Student: How does a binder grip a site that mixes greasy and polar strand residues with charged loops? The target is a MaoC-like domain-containing protein, and the binder is a nanobody.

Target sequence: MPSAPIAVGDVPVFRRTVTETDMVLFAGITGDFAANHTDEEYMRRTVYGTRHVHGALVVGFMSTVAGRALEHARPDGLVPVSLGYDRIRFVRAVFPGQTLRLRYEFVTWDPEELRATATVAAFVEDELVAVGTHVVVWVPADPA

Starting nanobody: EVQLVESGGGLVQAGGSLRLSCVASGINVDEVWMAWYRQPPGNERDWVATIHGGDTIYADSVKGRFTVSRDNAKNTLYLQMNSLEPEDTATYYCWDIDNRIWGQGTLVTVSS

In silico complex, binder last:
Amino acid sequence: MPSAPIAVGDVPVFRRTVTETDMVLFAGITGDFAANHTDEEYMRRTVYGTRHVHGALVVGFMSTVAGRALEHARPDGLVPVSLGYDRIRFVRAVFPGQTLRLRYEFVTWDPEELRATATVAAFVEDELVAVGTHVVVWVPADPA
Amino acid sequence: EVQLVESGGGLVQAGGSLRLSCVASGINVDEVWMAWYRQPPGNERDWVATIHGGDTIYADSVKGRFTVSRDNAKNTLYLQMNSLEPEDTATYYCWDIDNRIWGQGTLVTVSS
């Protein structure tokens, strides 16, 4: 049974102050110009009071912290591949100017499937703003 | 209809332990993200811990002292609180993140 390529107790983190520029770039790349992220006058009239960061951009930062966690998890002939994210939830809105802190914690290892799960979570000032499960599989690095 | 009922709160001396329960109906606790929050007197609710399946995360202030667990047969979420400090005094709520449903809360008082 192969041992886990991931280390228990090594909890990678990533910090980023999310800016209006980040939101504009993300909207430009994805085409997501929904009023929630772009129309300040409209959003002023909502319970949020101002534009908020795309939930999907927060998922993008989950990918960043996952990459840091997996940087050295490359046992002989295998590469980690993101299989997906399960049950992502956006717990609180994130606003431009806030600093996200992301954590990535490995939870399970399946040596038969070469598969791991990790909790990935985002915080603002120690409050949970997003959470989900990242599923990782190790596949052969060599071309067939 | 989703309902959450917390119990197990009470008065405890600093350094003591309590176990809180959150009995759910209308959902299966193992199929949704569940959370514990607490509201200290005169303050806003603070996040304590979150659980889905085997995935748990804790606020830094409680990590190592508090443990979230489930009993799926009883559809019940637990919060085991050890090494309690006076700053842990609060009303504790369980919360169903997916359905956005709160319980009624259970008061924990930690005396010095």

Tutor: It has to cover nonpolar surface while finding partners for the polar groups it buries. Every structure and outcome here is computed, and none is measured. Numbering runs sequentially along each chain, without an antibody scheme.

At the start, the binder's Trp33 in CDR1 lies against target Arg87, Arg89, Val131 and Gly132 and hydrogen-bonds to the Arg87 backbone. Framework Trp47 covers target Phe123 and Leu128.

Student: The first round is D55Q, in CDR2. What happens?

Tutor: Predicted affinity rises, and this becomes the reference, the best design so far, on which further changes are made. The binder's Asp55 hydrogen-bonds to target Thr133. Gln55 keeps that bond, adds one to Thr119, and rests against Val107 and Thr119. A longer, neutral side chain probably suits these uncharged strand residues. The gain comes even though binder Lys63 loses a salt bridge to target Glu105, and binder Arg100 a hydrogen bond to the target's Val91 backbone.

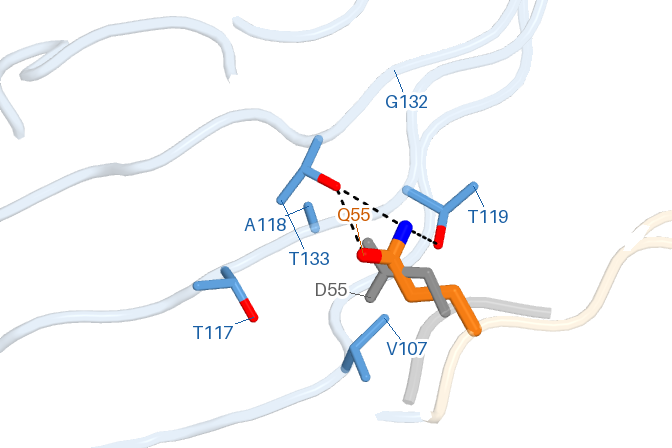
D55Q, with the old side chain in gray, the new one in orange, and target residues including Val107, Thr119 and Thr133 in blue. In every panel, a dashed line is a polar contact in that particular model; some don't hold up in repeat predictions, and the text doesn't count them.

Student: What about D98W, in CDR3?

Tutor: It scores far below the reference. There, the binder's Asp98 forms salt bridges with target Arg87 and Arg89 and also leans on Arg89. Tryptophan cannot be placed reliably, so its contacts are unknown. Lost charge is a plausible cause, though bulk may also matter.

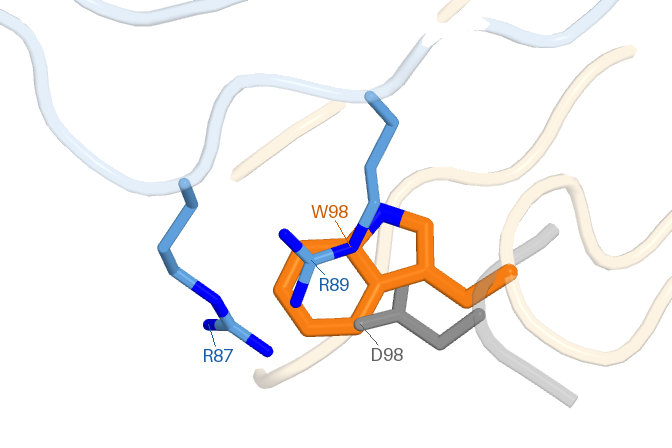
D98W beside target Arg87 and Arg89.

Student: How does G54L in CDR2 fare?

Tutor: The modelled interface improves, and Leu54 joins Gln55 in the reference. Gly54 has no lasting contact with the target, while leucine just grazes target Val107 and Thr108. Binder Trp33 also gains packing against target Arg87. A little nonpolar cover or a less flexible loop might help, but such light contact does not fully explain the result.

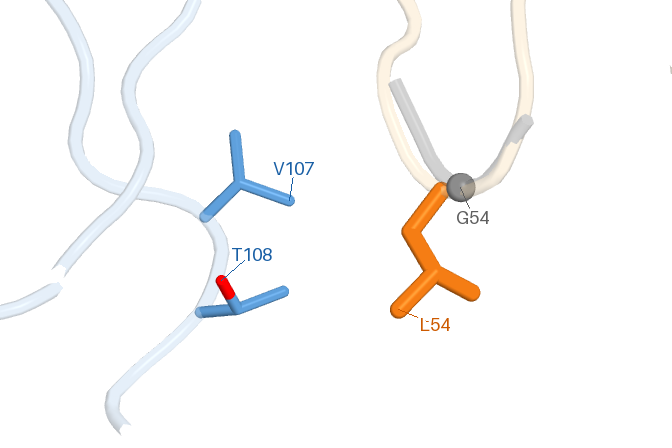
G54L near target Val107 and Thr108.

Student: And I97V, in CDR3?

Tutor: It is predicted to be tolerated, without a gain, so the reference stands. The binder's Ile97 touches target Arg89 and Val91. Valine, one carbon smaller, keeps only Arg89, and binder Trp95 also loses touch with Val91. That packing seems to be worth little here.

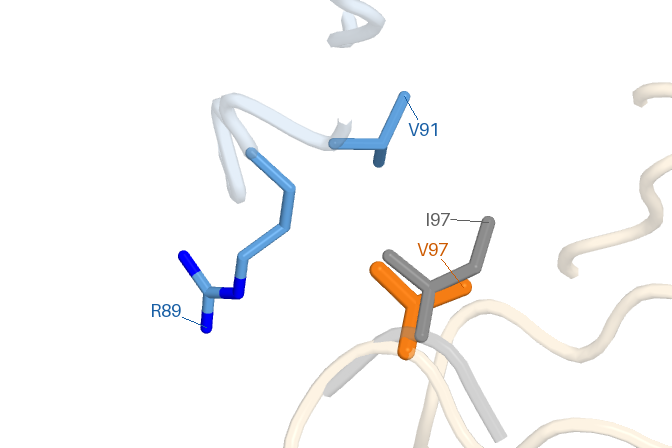
I97V with target Arg89 and Val91.

Student: What does I97M do in the same place?

Tutor: Predicted affinity stays about level, and Ile97 remains. Flexible, unbranched methionine keeps target Val91 and gives up Arg89, the reverse of valine. Apparently either contact can be spared.

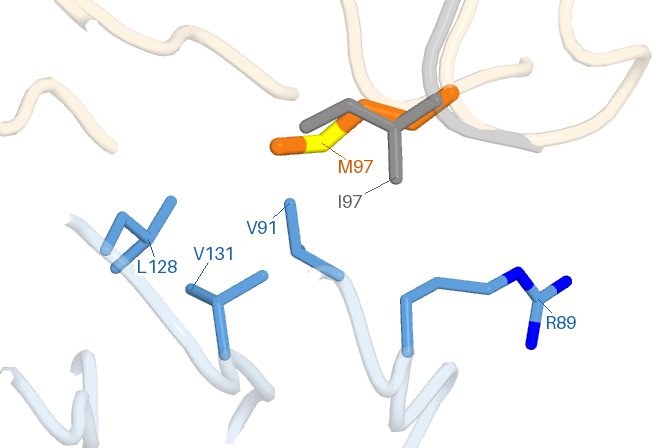
I97M among target Arg89, Val91, Leu128 and Val131.

Student: And with an aromatic ring, I97Y?

Tutor: This too scores about the same as the reference and is not adopted. Tyr97 meets target Val91 but not Arg89. Elsewhere, binder Trp33, Trp95 and Asp98 lose their packing against target Arg87, Val91 and Arg89, respectively. Position 97 appears to accept quite different shapes, with none of those tried surpassing isoleucine.

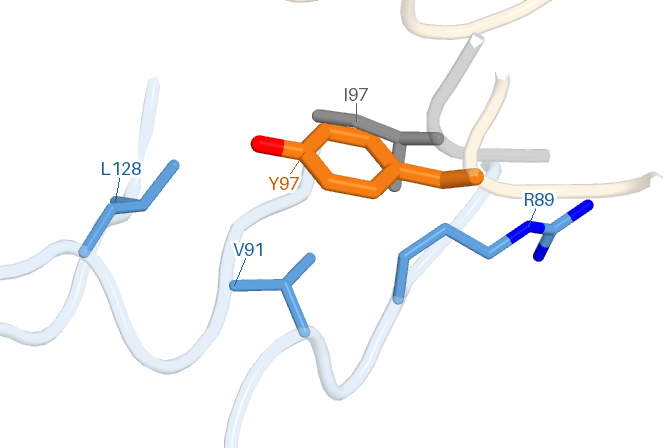
I97Y with target Arg89, Val91 and Leu128.

Student: What comes of D98L, in CDR3?

Tutor: It is expected to be a much weaker binder. Leucine cannot form aspartate's salt bridges with target Arg87 and Arg89, and its position in the model is uncertain. Since it is much closer to aspartate in size than tryptophan is, missing charge now looks a likelier explanation than bulk.

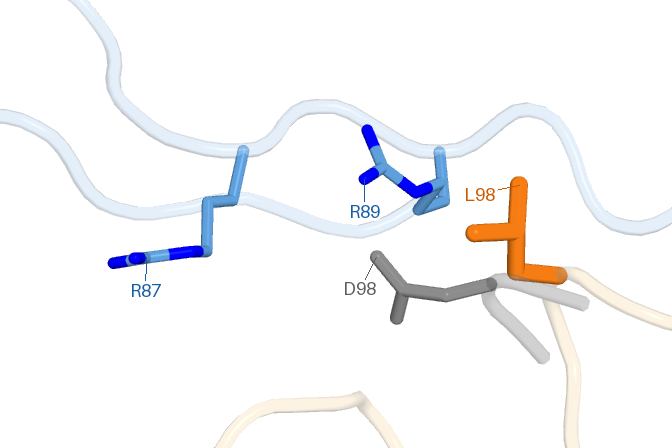
D98L beside target Arg87 and Arg89.

Student: How about D98Y?

Tutor: Predicted affinity falls sharply, so Asp98 stays. Tyrosine does lie against target Arg89, as aromatic rings often do with arginine, but both salt bridges are gone. All three neutral replacements suggest that this pair of arginines favors a negative partner.

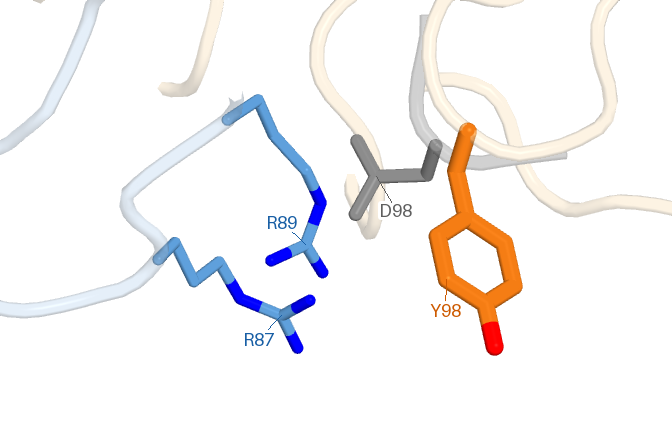
D98Y with target Arg87 and Arg89.

Student: The next round is T50V, in CDR2. What is the result?

Tutor: The change is predicted to be damaging and is dropped. Threonine and valine have nearly the same shape, and both touch target Leu128. However, binder Trp47 loses a backbone hydrogen bond to target Glu127, and binder Ile57 comes off target Phe123. The threonine hydroxyl, which valine replaces with a methyl, may help keep this face of the nanobody aligned.

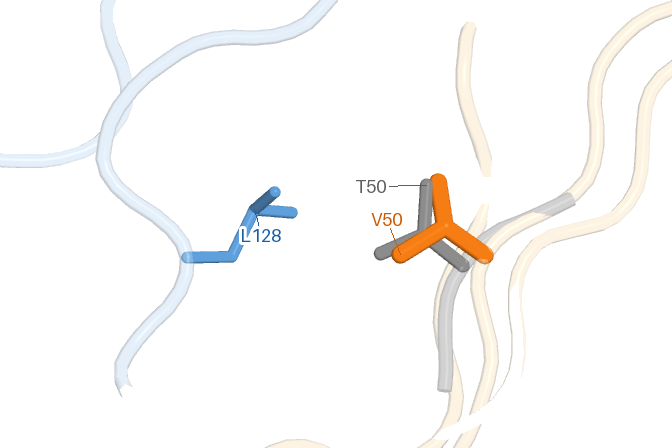
T50V next to target Leu128.

Student: Where does Q55A in CDR2 land?

Tutor: It scores below the reference, which keeps Gln55. Alanine still touches target Val107, but it loses glutamine's packing against Thr119 and the hydrogen bonds to Thr119 and Thr133. This supports the idea that reaching those threonines with a polar group is what makes glutamine useful.

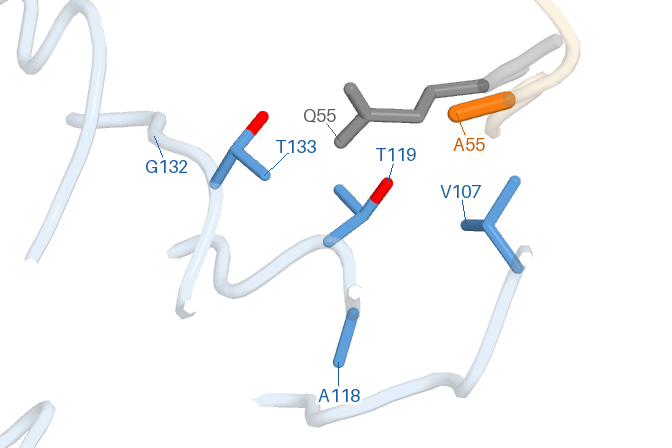
Q55A facing target Val107, Thr119 and Thr133.

Student: What about Y58D/D98Y, pairing changes in CDR2 and CDR3?

Tutor: The modelled interface deteriorates badly, and neither change is kept. The binder's Tyr58 only brushes target Arg103, and Asp58 finds no stable partner. Tyr98 again sits against target Arg89 without the salt bridges to Arg87 and Arg89. D98Y alone already causes a large fall, so it could account for this one, leaving the effect of Y58D unresolved.

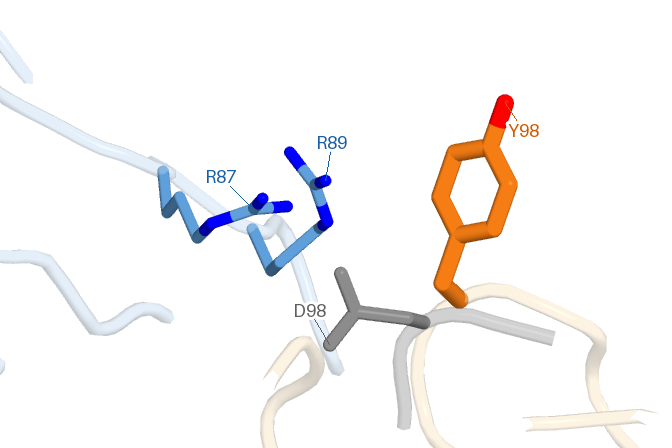
The D98Y change of the pair, with target Arg87 and Arg89.

Student: And Y58I by itself?

Tutor: Predicted affinity is essentially unchanged, and the reference keeps Tyr58. Isoleucine gives up the faint contact with target Arg103 and makes no persistent new one. The ring therefore seems to contribute little at the interface.

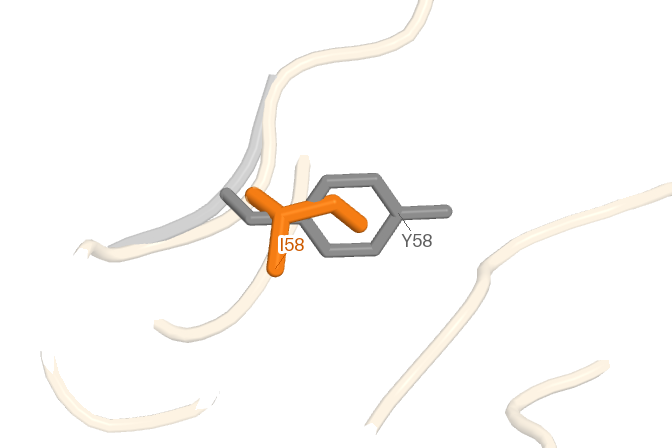
Y58I, with no target residue close enough to draw.

Student: What happens with H52F/I57V, both in CDR2?

Tutor: The pair is predicted to be advantageous, and both changes enter the reference. Phe52 lies against target Arg87, as His52 does. Val57 keeps isoleucine's contact with target Phe123 but no longer reaches Thr119, and binder Trp33 loses its packing against target Arg87. A less polar ring may suit the arginine's flat face, or a smaller residue at 57 may ease the fit. The contacts show no clear source of the gain, and neither change is tried alone, so the credit belongs to the pair.

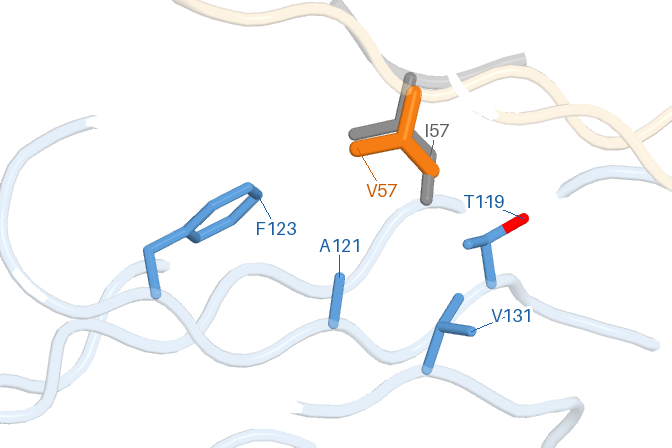
The I57V change of the pair, with target Thr119, Ala121, Phe123 and Val131.

Student: How does E31D in CDR1 compare?

Tutor: It scores on a par with the reference, so Glu31 stays. Both residues hydrogen-bond to target Arg87 through their own backbone, an interaction that shortening the side chain need not disturb. The negative charge is also preserved.

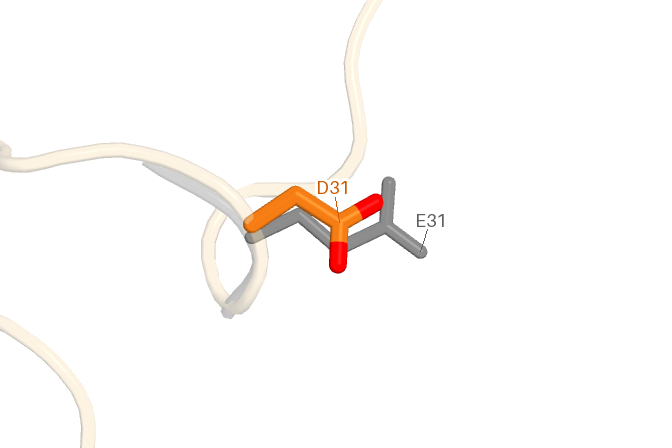
E31D, shown without target residues because none is near enough to draw.

Student: And E31Q/Q55M, across CDR1 and CDR2?

Tutor: That design is expected to be a far weaker binder and is set aside. Gln31 keeps the backbone bond to target Arg87 but lacks the charge. Met55 still touches target Val107, Thr119 and Thr133, yet loses glutamine's hydrogen bonds to both threonines and to the Gly132 backbone. Binder Ser61 also loses its hydrogen bonds to target Asp126. Losing the amide at 55 would fit the alanine result, but neutralizing position 31 near an arginine could matter too, and this round cannot separate them.

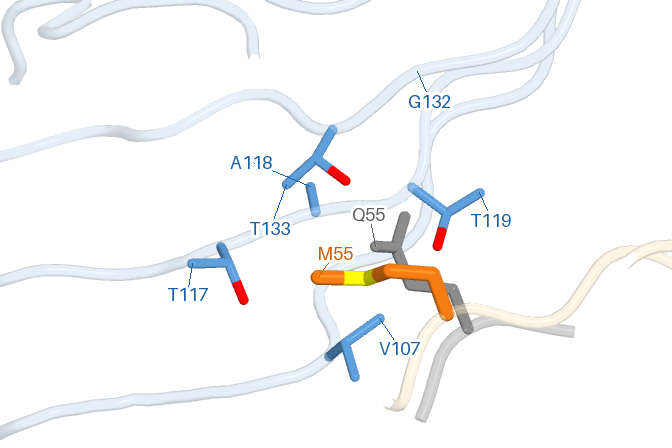
The Q55M change of the pair, with target Val107, Thr119, Gly132 and Thr133.

Student: Which design is best overall?

Tutor: The one carrying H52F/G54L/D55Q/I57V. It scores far above the starting nanobody, and its interface is predicted with confidence.

Its sequence: EVQLVESGGGLVQAGGSLRLSCVASGINVDEVWMAWYRQPPGNERDWVATIFGLQTVYADSVKGRFTVSRDNAKNTLYLQMNSLEPEDTATYYCWDIDNRIWGQGTLVTVSS

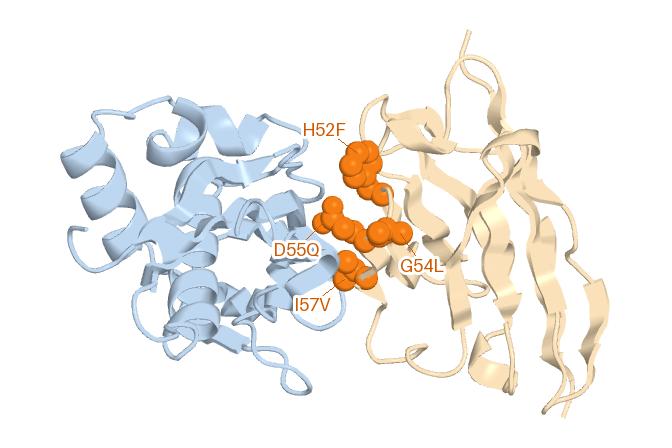
The whole final complex, with the target in pale blue, the binder in pale orange, and the side chains changed by H52F/G54L/D55Q/I57V as orange spheres.

Student: So what does this target want from a binder?

Tutor: The predictions favor two polar anchors: aspartate at binder position 98 to pair with target Arg87 and Arg89, and glutamine at 55 to hydrogen-bond with target Thr119, Thr133 and the Gly132 backbone. They also favor threonine over valine at 50, leucine over glycine at 54, and Phe52 together with Val57.

In the final model, binder Trp33 and Trp47 supply broad aromatic packing, binder Asp60 pairs with target Arg101 and Arg103, and binder Ser61 bonds to target Asp126, though no round varies these positions. There is some freedom at binder positions 97 and 58, and either acid serves at 31.

What the predictions disfavor is trading the polar groups at binder positions 98, 55 or 50 for hydrophobic side chains, even when the replacement still touches the target.